Interviewer: The target is Mediator subunit 31 from leotiomyceta fungi, and the site is a mostly helical surface mixing aromatic, aliphatic and polar side chains. How does a nanobody cover the greasy parts without stranding polar groups? Here are the sequences, each numbered sequentially rather than by an antibody scheme.

Target: MATEAADVKMDSPPAIPDDEPKYGGYSRFEIELEFVQSLANPFYLNHLASQKLLSQPAFIAYLAYLQYWSTPPYLKYLTYPGPTLKHLELLQTERFRTEIMSPDLVQALVEGGMKAAVDWHRE

Starting nanobody: QVQLAESGGGLVQPGGSLRLSCSASGGKFLFMQVGWYRQAPGKQRELVASIFGPIGGITNYADSVKGRFTISRDNVEKRVYLEMNNLKPEDTAVYYCNAFIGMEIYWGQGTQVTVSS

In silico complex, binder last:
């Protein structure tokens, strides 16, 4: 039997759309949507690294939790699902969390993300 | 529009304590990322502490302040605090709060902390 220790706190994804506003007039769904979409921005990823958030175990666990945006019904709410979900997946690796401090990697994501977004939206 | 206001700075003797407060019009920033930075004369602005706050609050501290400073959030008052204990002359600086909300970053005007005998 696999029993997880109580030290790991995992929240269920927020209800859509009827959470009562708890965050200065916004629901958890709205706040997490805004945050997860910010991960599409390579400059913001670099910022998170510079704040030493990408080395904090609780933050890394939060990034894993946010992967629920890759599944229905949450997926349909993303404006740029390609870059958002690609970067979120990359953030699950220690190598990427470390390397995103590099200006060269940031630039590569800016250029590659635009191409990847076009490829992912083709019919 | 978000505007940030710091308060609680002042003059204190070494070993003393101060509590800084950061508030914003529009409270949403309290559940995103809020940081405290400081800038001493002739030096670069540096991160002191941050709280990433969607649920539970995830905190980070500069090594120079660990164990002495505590960042916290009050959801009722919609404020982020920096409790500074055992202050040293090296902590003398202008302290700023910032908030990163979505793709935008906002800064306060700063509050002076002076640690001097």
């Amino acid at each position: 039997m696999a029993t997880e220790a109580a030290d790991v706190k995992m929240d269920s994804p927020p209800a859509i759309p009827d959470d009562e506003p708890k965050y200065g007039g916004y629901s958890r769904f709205e706040i997490e949507l805004e945050f997860v979409q910010s991960l599409a921005n390579p400059f913001y990823l670099n910022h998170l690294a510079s704040q030493k958030l990408l080395s904090q175990p609780a933050f890394i666990a939060y990034l894993a939790y946010l992967q629920y945006w890759s599944t229905p019904p949450y997926l349909k709410y993303l404006t740029y699902p390609g870059p958002t979900l690609k970067h979120l997946e990359l953030l699950q690796t220690e190598r990427f969390r470390t390397e995103i401090m590099s200006p060269d990697l940031v630039q590569a994501l800016v250029e590659g993300g635009m191409k990847a977004a076009v490829d992912w939206h083709r019919e | 529009q978000v505007q940030l206001a710091e308060s609680g700075g002042g003059l204190v003797q070494p070993g003393g304590s101060l509590r800084l407060s950061c508030s914003a019009s529009g409270g949403k920033f309290l559940f995103m990322q809020v940081g405290w930075y400081r800038q001493a004369p002739g030096k670069q602005r540096e991160l002191v502490a941050s709280i990433f706050g969607p649920i539970g609050g995830i905190t980070n501290y500069a090594d120079s302040v660990k164990g002495r400073f505590t960042i916290s959030r009050d959801n009722v008052e919609k404020r982020v605090y920096l409790e500074m204990n055992n202050l040293k002359p090296e902590d003398t600086a202008v302290y700023y709060c910032n908030a990163f909300i979505g793709m935008e970053i906002y800064w306060g005007q700063g509050t002076q902390v002076t640690v001097s005998s």

Designer: All structures and outcomes here are computed, not measured. Initially, the binder's CDR1 lies against target Y23, I31 and E34, CDR2 covers a hydrophobic patch around target L53, F59 and Y62, and CDR3 reaches target Y44 and H47. Each variant is compared with the reference, the best design so far.

Interviewer: Is F52M likely to strengthen binding?

Designer: No, it probably weakens it. In CDR2, F52 rests on target F35, L53, F59 and Y62. With flexible methionine replacing the ring, no reliable pose emerges, so the cause is uncertain.

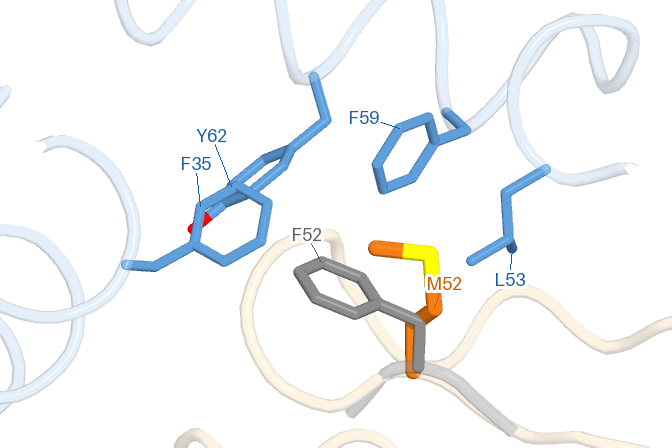
F52M overlaid on the earlier pose near target F35, L53, F59 and Y62, with old side chains gray, new orange and target residues blue. Only one of the repeated predictions is pictured each time, with dashes for its possible hydrogen bonds; the description keeps to bonds found in a majority of the models.

Interviewer: Might L30V/G56W be expected to bind more poorly?

Designer: No, it should bind better, and becomes the reference. Neither position had a stable contact. Now V30 in CDR1 meets target Y26 and I31, while W56 in CDR2 spreads over target V8, M10, Y62 and Y65. Both plausibly bury hydrophobic surface, though their shares are inseparable.

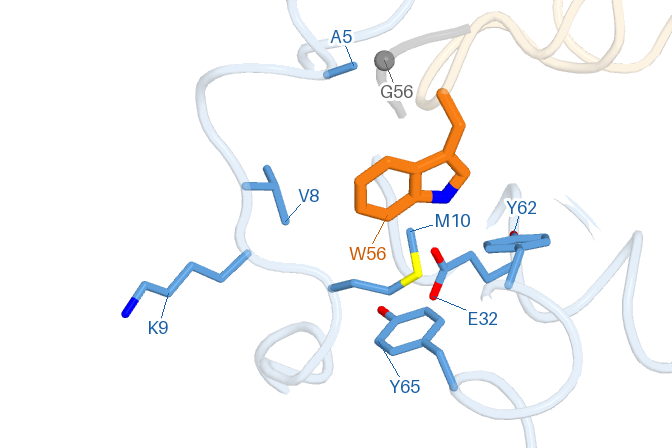
G56W near target V8, M10, Y62 and Y65.

Interviewer: Briefly, how does Q33M/F52L change binding?

Designer: It is predicted to erode it. Q33 in CDR1 trades a hydrogen bond to target H47 for methionine packing against L48, Q51 and L53, and the smaller L52 misses target Y62. Either loss could matter.

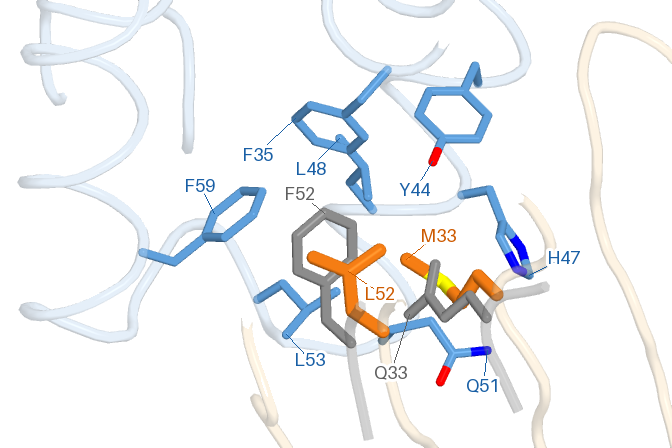
Q33M/F52L near target F35, H47, Q51, L53 and F59.

Interviewer: Is Q33D/I55P an upgrade or a downgrade?

Designer: A predicted upgrade, and the new reference. Where glutamine bonded to target H47, aspartate accepts hydrogen bonds from both Y44 and H47. The pose shifts, and position 55 in CDR2 moves from target Y23, R28 and I31 to F35 and Y62. Proline may also stiffen the loop, so the credit could lie with either mutation.

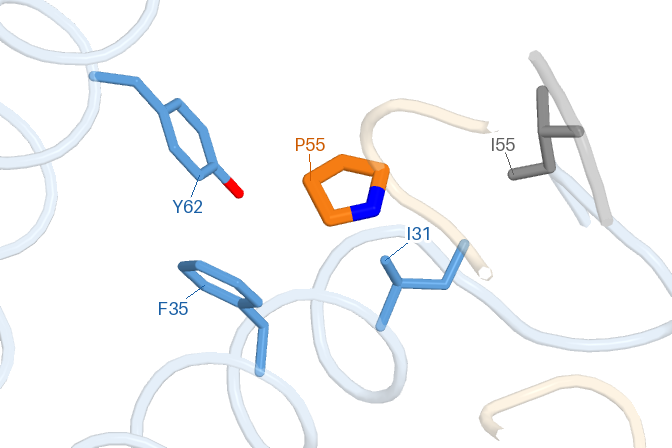
I55P near target I31, F35 and Y62, with the old binder overlaid on the new pose.

Interviewer: Does D33Y gain or lose affinity?

Designer: It is predicted to lose a great deal, and yields no trustworthy pose. A bulky ring probably cannot reproduce the short carboxylate's bonds to target Y44 and H47.

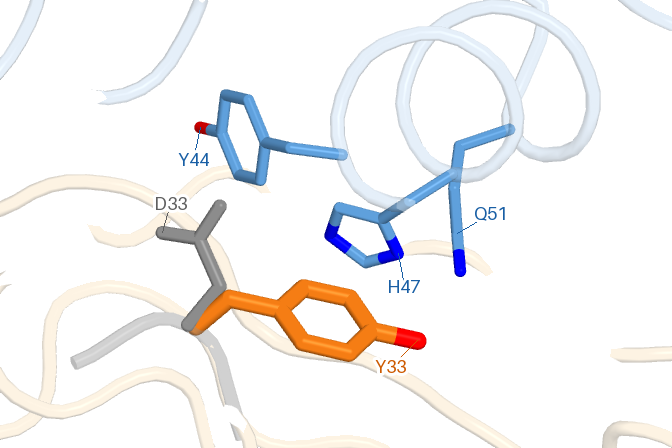
D33Y overlaid on the earlier pose near target Y44, H47 and Q51.

Interviewer: Is F31V likely to tighten binding?

Designer: No, it probably loosens it. In CDR1, F31 spans target Y26, I31 and E34, and valine seems too short to reach Y26. Binder D33 also loses its bond to target H47.

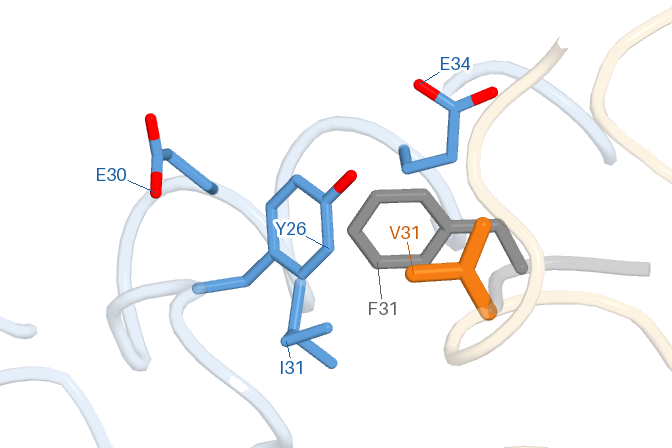
F31V near target Y26, I31 and E34.

Interviewer: Would you expect poorer binding from I101R?

Designer: No, binding should improve, and the mutation is kept. Isoleucine at this CDR3 position had no lasting contact. Arginine lies along target F35 and S38, forms a salt bridge with E34 and hydrogen-bonds to Y44. Its length and positive charge appear to suit this acidic spot.

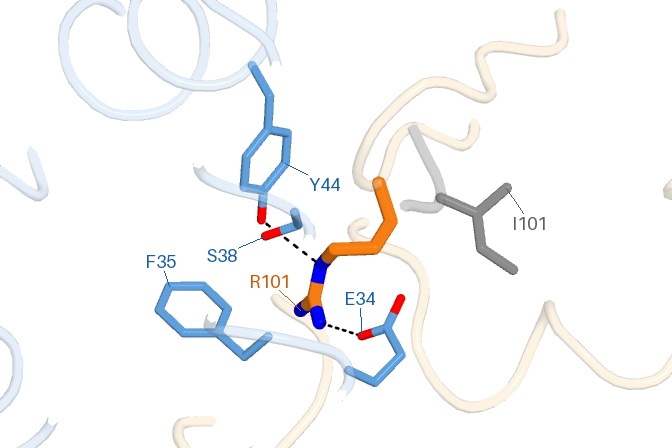
I101R near target E34, F35, S38 and Y44.

Interviewer: What does P54I/G102A do to binding?

Designer: It erodes it, in the prediction. In CDR2, I54 keeps target I31 but loses Y23, while A102 in CDR3 retains glycine's backbone bond to target N41. The pose shifts, and binder P55 and W56 leave target V8, which may contribute.

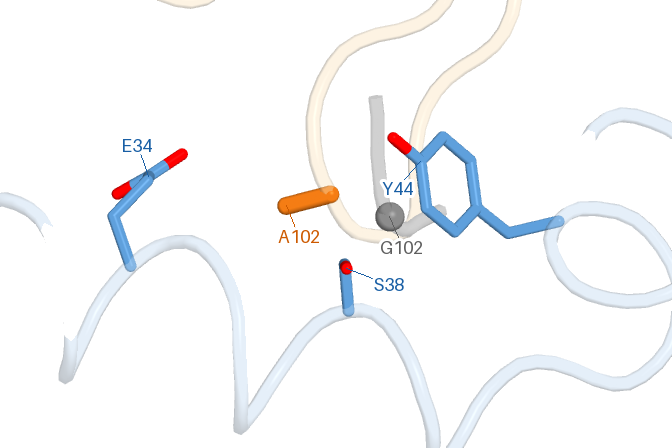
G102A near target E34, S38 and Y44.

Interviewer: Upgrade or downgrade for F52Y/F100V?

Designer: A large predicted downgrade. Y52 gains a hydrogen bond to target Q51 but leaves L48. In CDR3, F100 touched target F43, Y44 and H47, and valine misses F43. Binder W56 also loses some partners, so the new bond apparently fails to repay the lost packing.

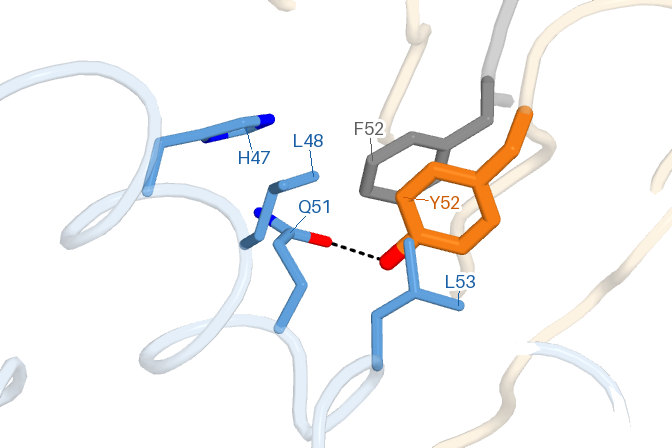
F52Y near target H47, L48, Q51 and L53.

Interviewer: Does V34M/R101V gain or lose affinity?

Designer: It is expected to lose heavily. Position 34 in CDR1 has no stable target contact either way, while V101 forfeits everything arginine did, including the salt bridge to target E34. That is the likelier cause, though methionine could disturb the nanobody's core.

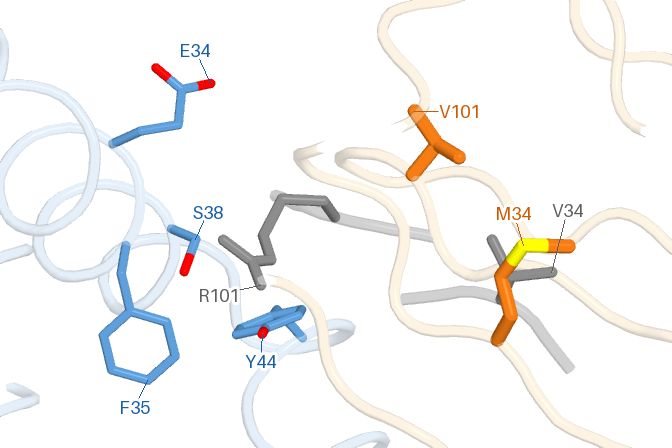
V34M/R101V with target E34, F35, S38 and Y44.

Interviewer: Is F52L/F100L likely to strengthen binding?

Designer: No, it probably weakens it. L52 loses target L48, and L100 keeps only H47, leaving F43 and Y44. Binder R101 also drops its hydrogen bond to target Y44. Shrinking both rings seems to thin the interface.

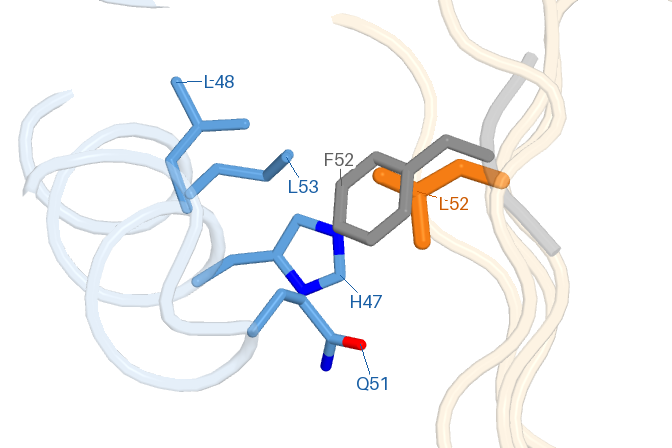
F52L near target H47, L48, Q51 and L53.

Interviewer: Might F52L/G53P bind more poorly?

Designer: No, it should bind better, and becomes the reference. The pose shifts, and position 52 exchanges target L48 and Q51 for F59, keeping L53. Binder K28, V30 and F31 gain contacts, although D33 loses its bond to target H47. P53 only grazes target I31, where glycine had no stable contact, so it may act by shaping CDR2. Leucine's value here seems to depend on its companions.

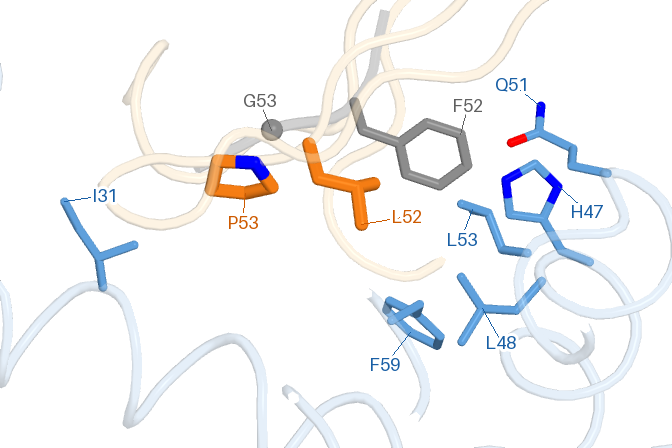
F52L/G53P near target I31, L48, Q51, L53 and F59.

Interviewer: How does K28E/T59G affect binding?

Designer: It is predicted to erode it. In CDR1, E28 still lies against target Y26 and even adds a hydrogen bond. In CDR2, G59 loses threonine's backbone bond to target Q56, perhaps through added flexibility. The charge reversal could also be costly near target E30 and E34.

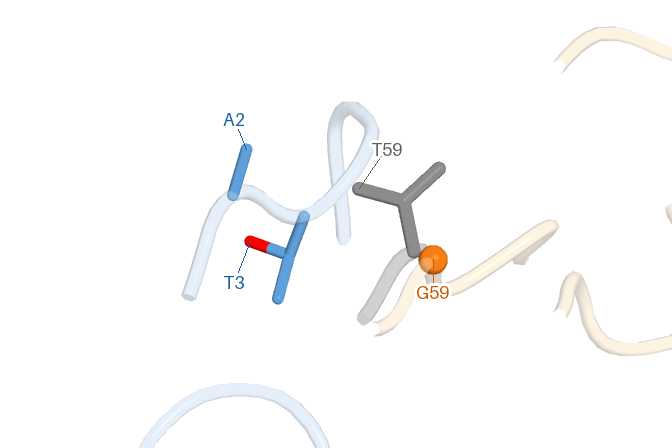
T59G near target A2 and T3.

Interviewer: On this reference, is V34M/R101V an upgrade or a downgrade?

Designer: Again a large predicted downgrade. Position 34 still has no stable target contact. Here arginine engages only target E34, and valine loses that too, suggesting the charge pair matters, although the two mutations remain entangled.

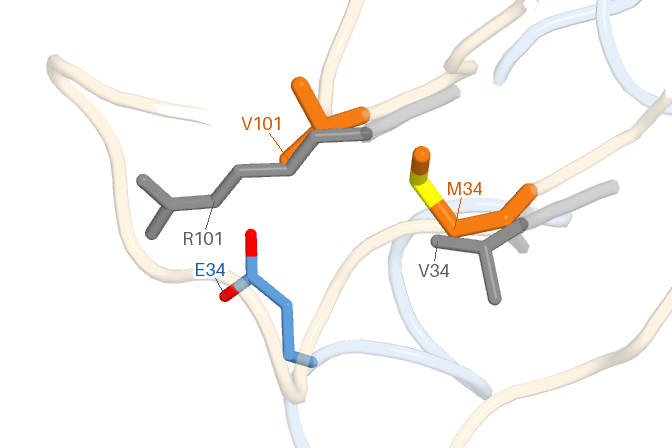
V34M/R101V with target E34.

Interviewer: Does P53T/M103G gain or lose affinity?

Designer: A steep loss is predicted. T53 merely brushes target I31 and F35, and lacks proline's backbone constraint. In CDR3, M103 lay against target F43 and Y44, and glycine has no side chain to cover them. Both changes may loosen their loops.

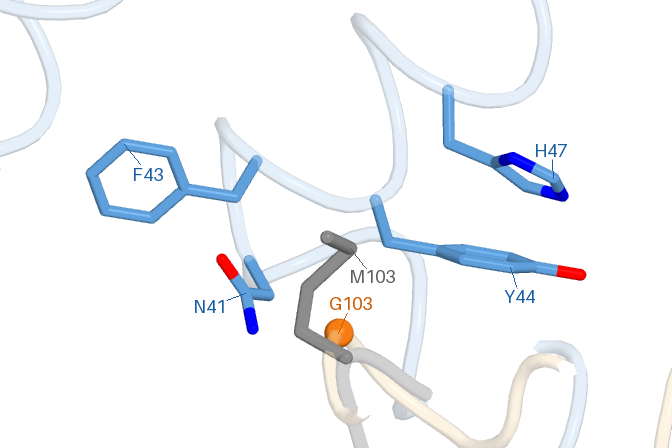
M103G near target N41, F43, Y44 and H47.

Interviewer: Is W56F/G102V likely to improve binding?

Designer: No, it probably weakens it. F56 keeps target V8, Y62 and Y65 and adds K9 and M10, while V102 turns a glancing touch into packing on target S38, N41 and Y44. Those gains don't explain the result. Possibly the cost is nearby, where binder R101 stops packing against target E34 and M103 leaves F43.

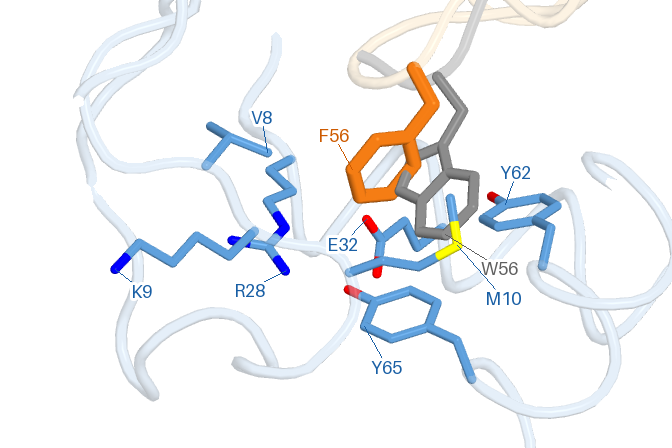
W56F near target V8, K9, M10, Y62 and Y65.

Interviewer: Should we expect poorer binding from V30I/L52R?

Designer: Yes, much poorer binding is expected. I30 keeps valine's partners, target Y23, Y26 and I31. R52 adds target F35 and a hydrogen bond to Y44, but brings a charge onto the greasy L53 and F59. Burying that charge is the plausible cost.

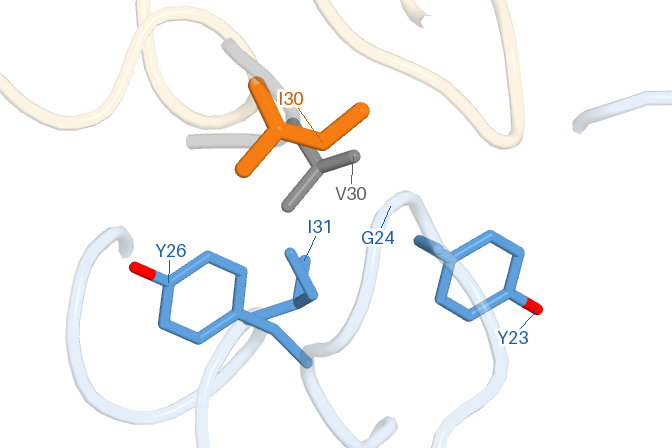
V30I near target Y23, Y26 and I31.

Interviewer: What does F31L/L52S do?

Designer: It should erode binding. L31 loses target E30, and small, polar S52 abandons target L53 and F59. The pose shifts, with binder K28 and V30 also shedding contacts. Reduced packing in both loops is a reasonable explanation.

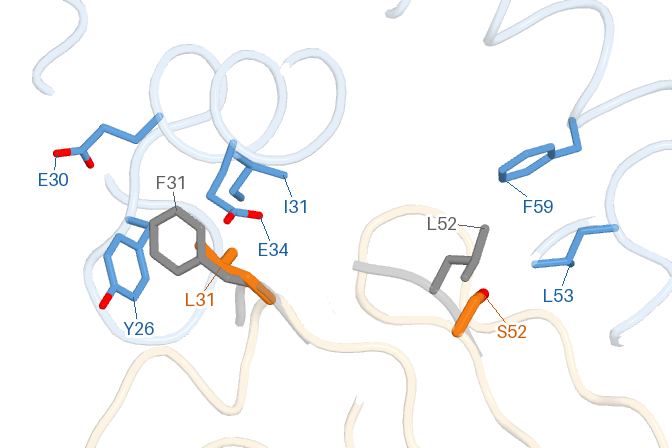
F31L/L52S near target Y26, E30, I31, E34, L53 and F59.

Interviewer: Is P54Y/F100Y an upgrade or a downgrade?

Designer: A large downgrade is predicted. Y54 adds target I31 to Y23, and Y100 adds target Y44 to H47. But the pose shifts, binder Y37 loses its hydrogen bond to target Q51, and L52 leaves target F59. The larger side chains may gain locally while unseating other contacts.

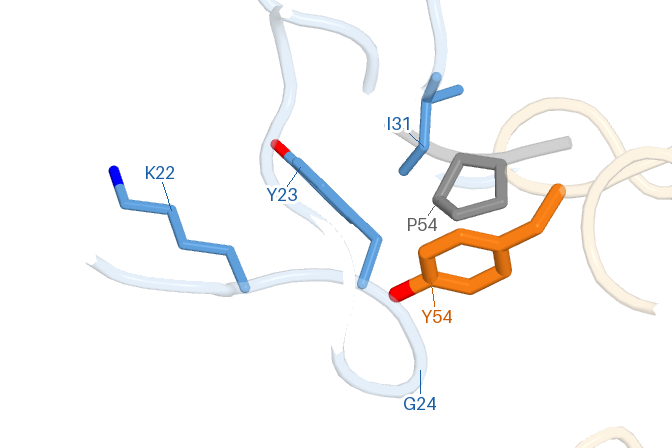
P54Y near target K22, Y23, G24 and I31.

Interviewer: Which design is best overall?

Designer: The one carrying L30V/Q33D/F52L/G53P/I55P/G56W/I101R. It is predicted to bind far better than the start, with a confidently modelled interface.

Final nanobody: QVQLAESGGGLVQPGGSLRLSCSASGGKFVFMDVGWYRQAPGKQRELVASILPPPWGITNYADSVKGRFTISRDNVEKRVYLEMNNLKPEDTAVYYCNAFRGMEIYWGQGTQVTVSS

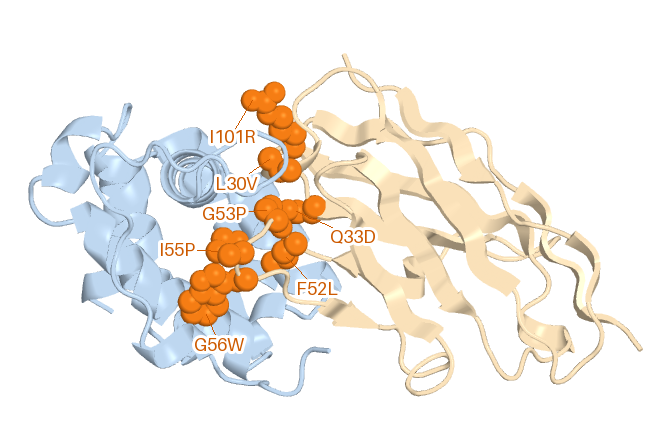
The final complex, with target pale blue, binder pale orange and side chains that differ from the start as orange spheres.

Interviewer: What does this target want from a binder?

Designer: The predictions favor hydrophobic cover with a few well-placed polar partners. The clearest evidence, from single mutations, supports arginine at 101 for target E34, a ring at 31 for target Y26 and I31, and aspartate over tyrosine at 33 for target Y44.

Combined mutations suggest valine at 30, tryptophan at 56 against target V8, Y62 and Y65, and leucine at 52 on target L53 and F59 when proline follows it. They also favor prolines at 54 and 55, with F100 and M103 covering target H47, F43 and Y44. Binder Y37, T59 and N60 supply hydrogen bonds to target Q51 and Q56.

The predictions discourage charged or small polar residues at 52, bulk at 33, and trimming the side chains at 31, 100, 101 or 103. Extra contacts alone are a poor guide, particularly when they displace existing ones.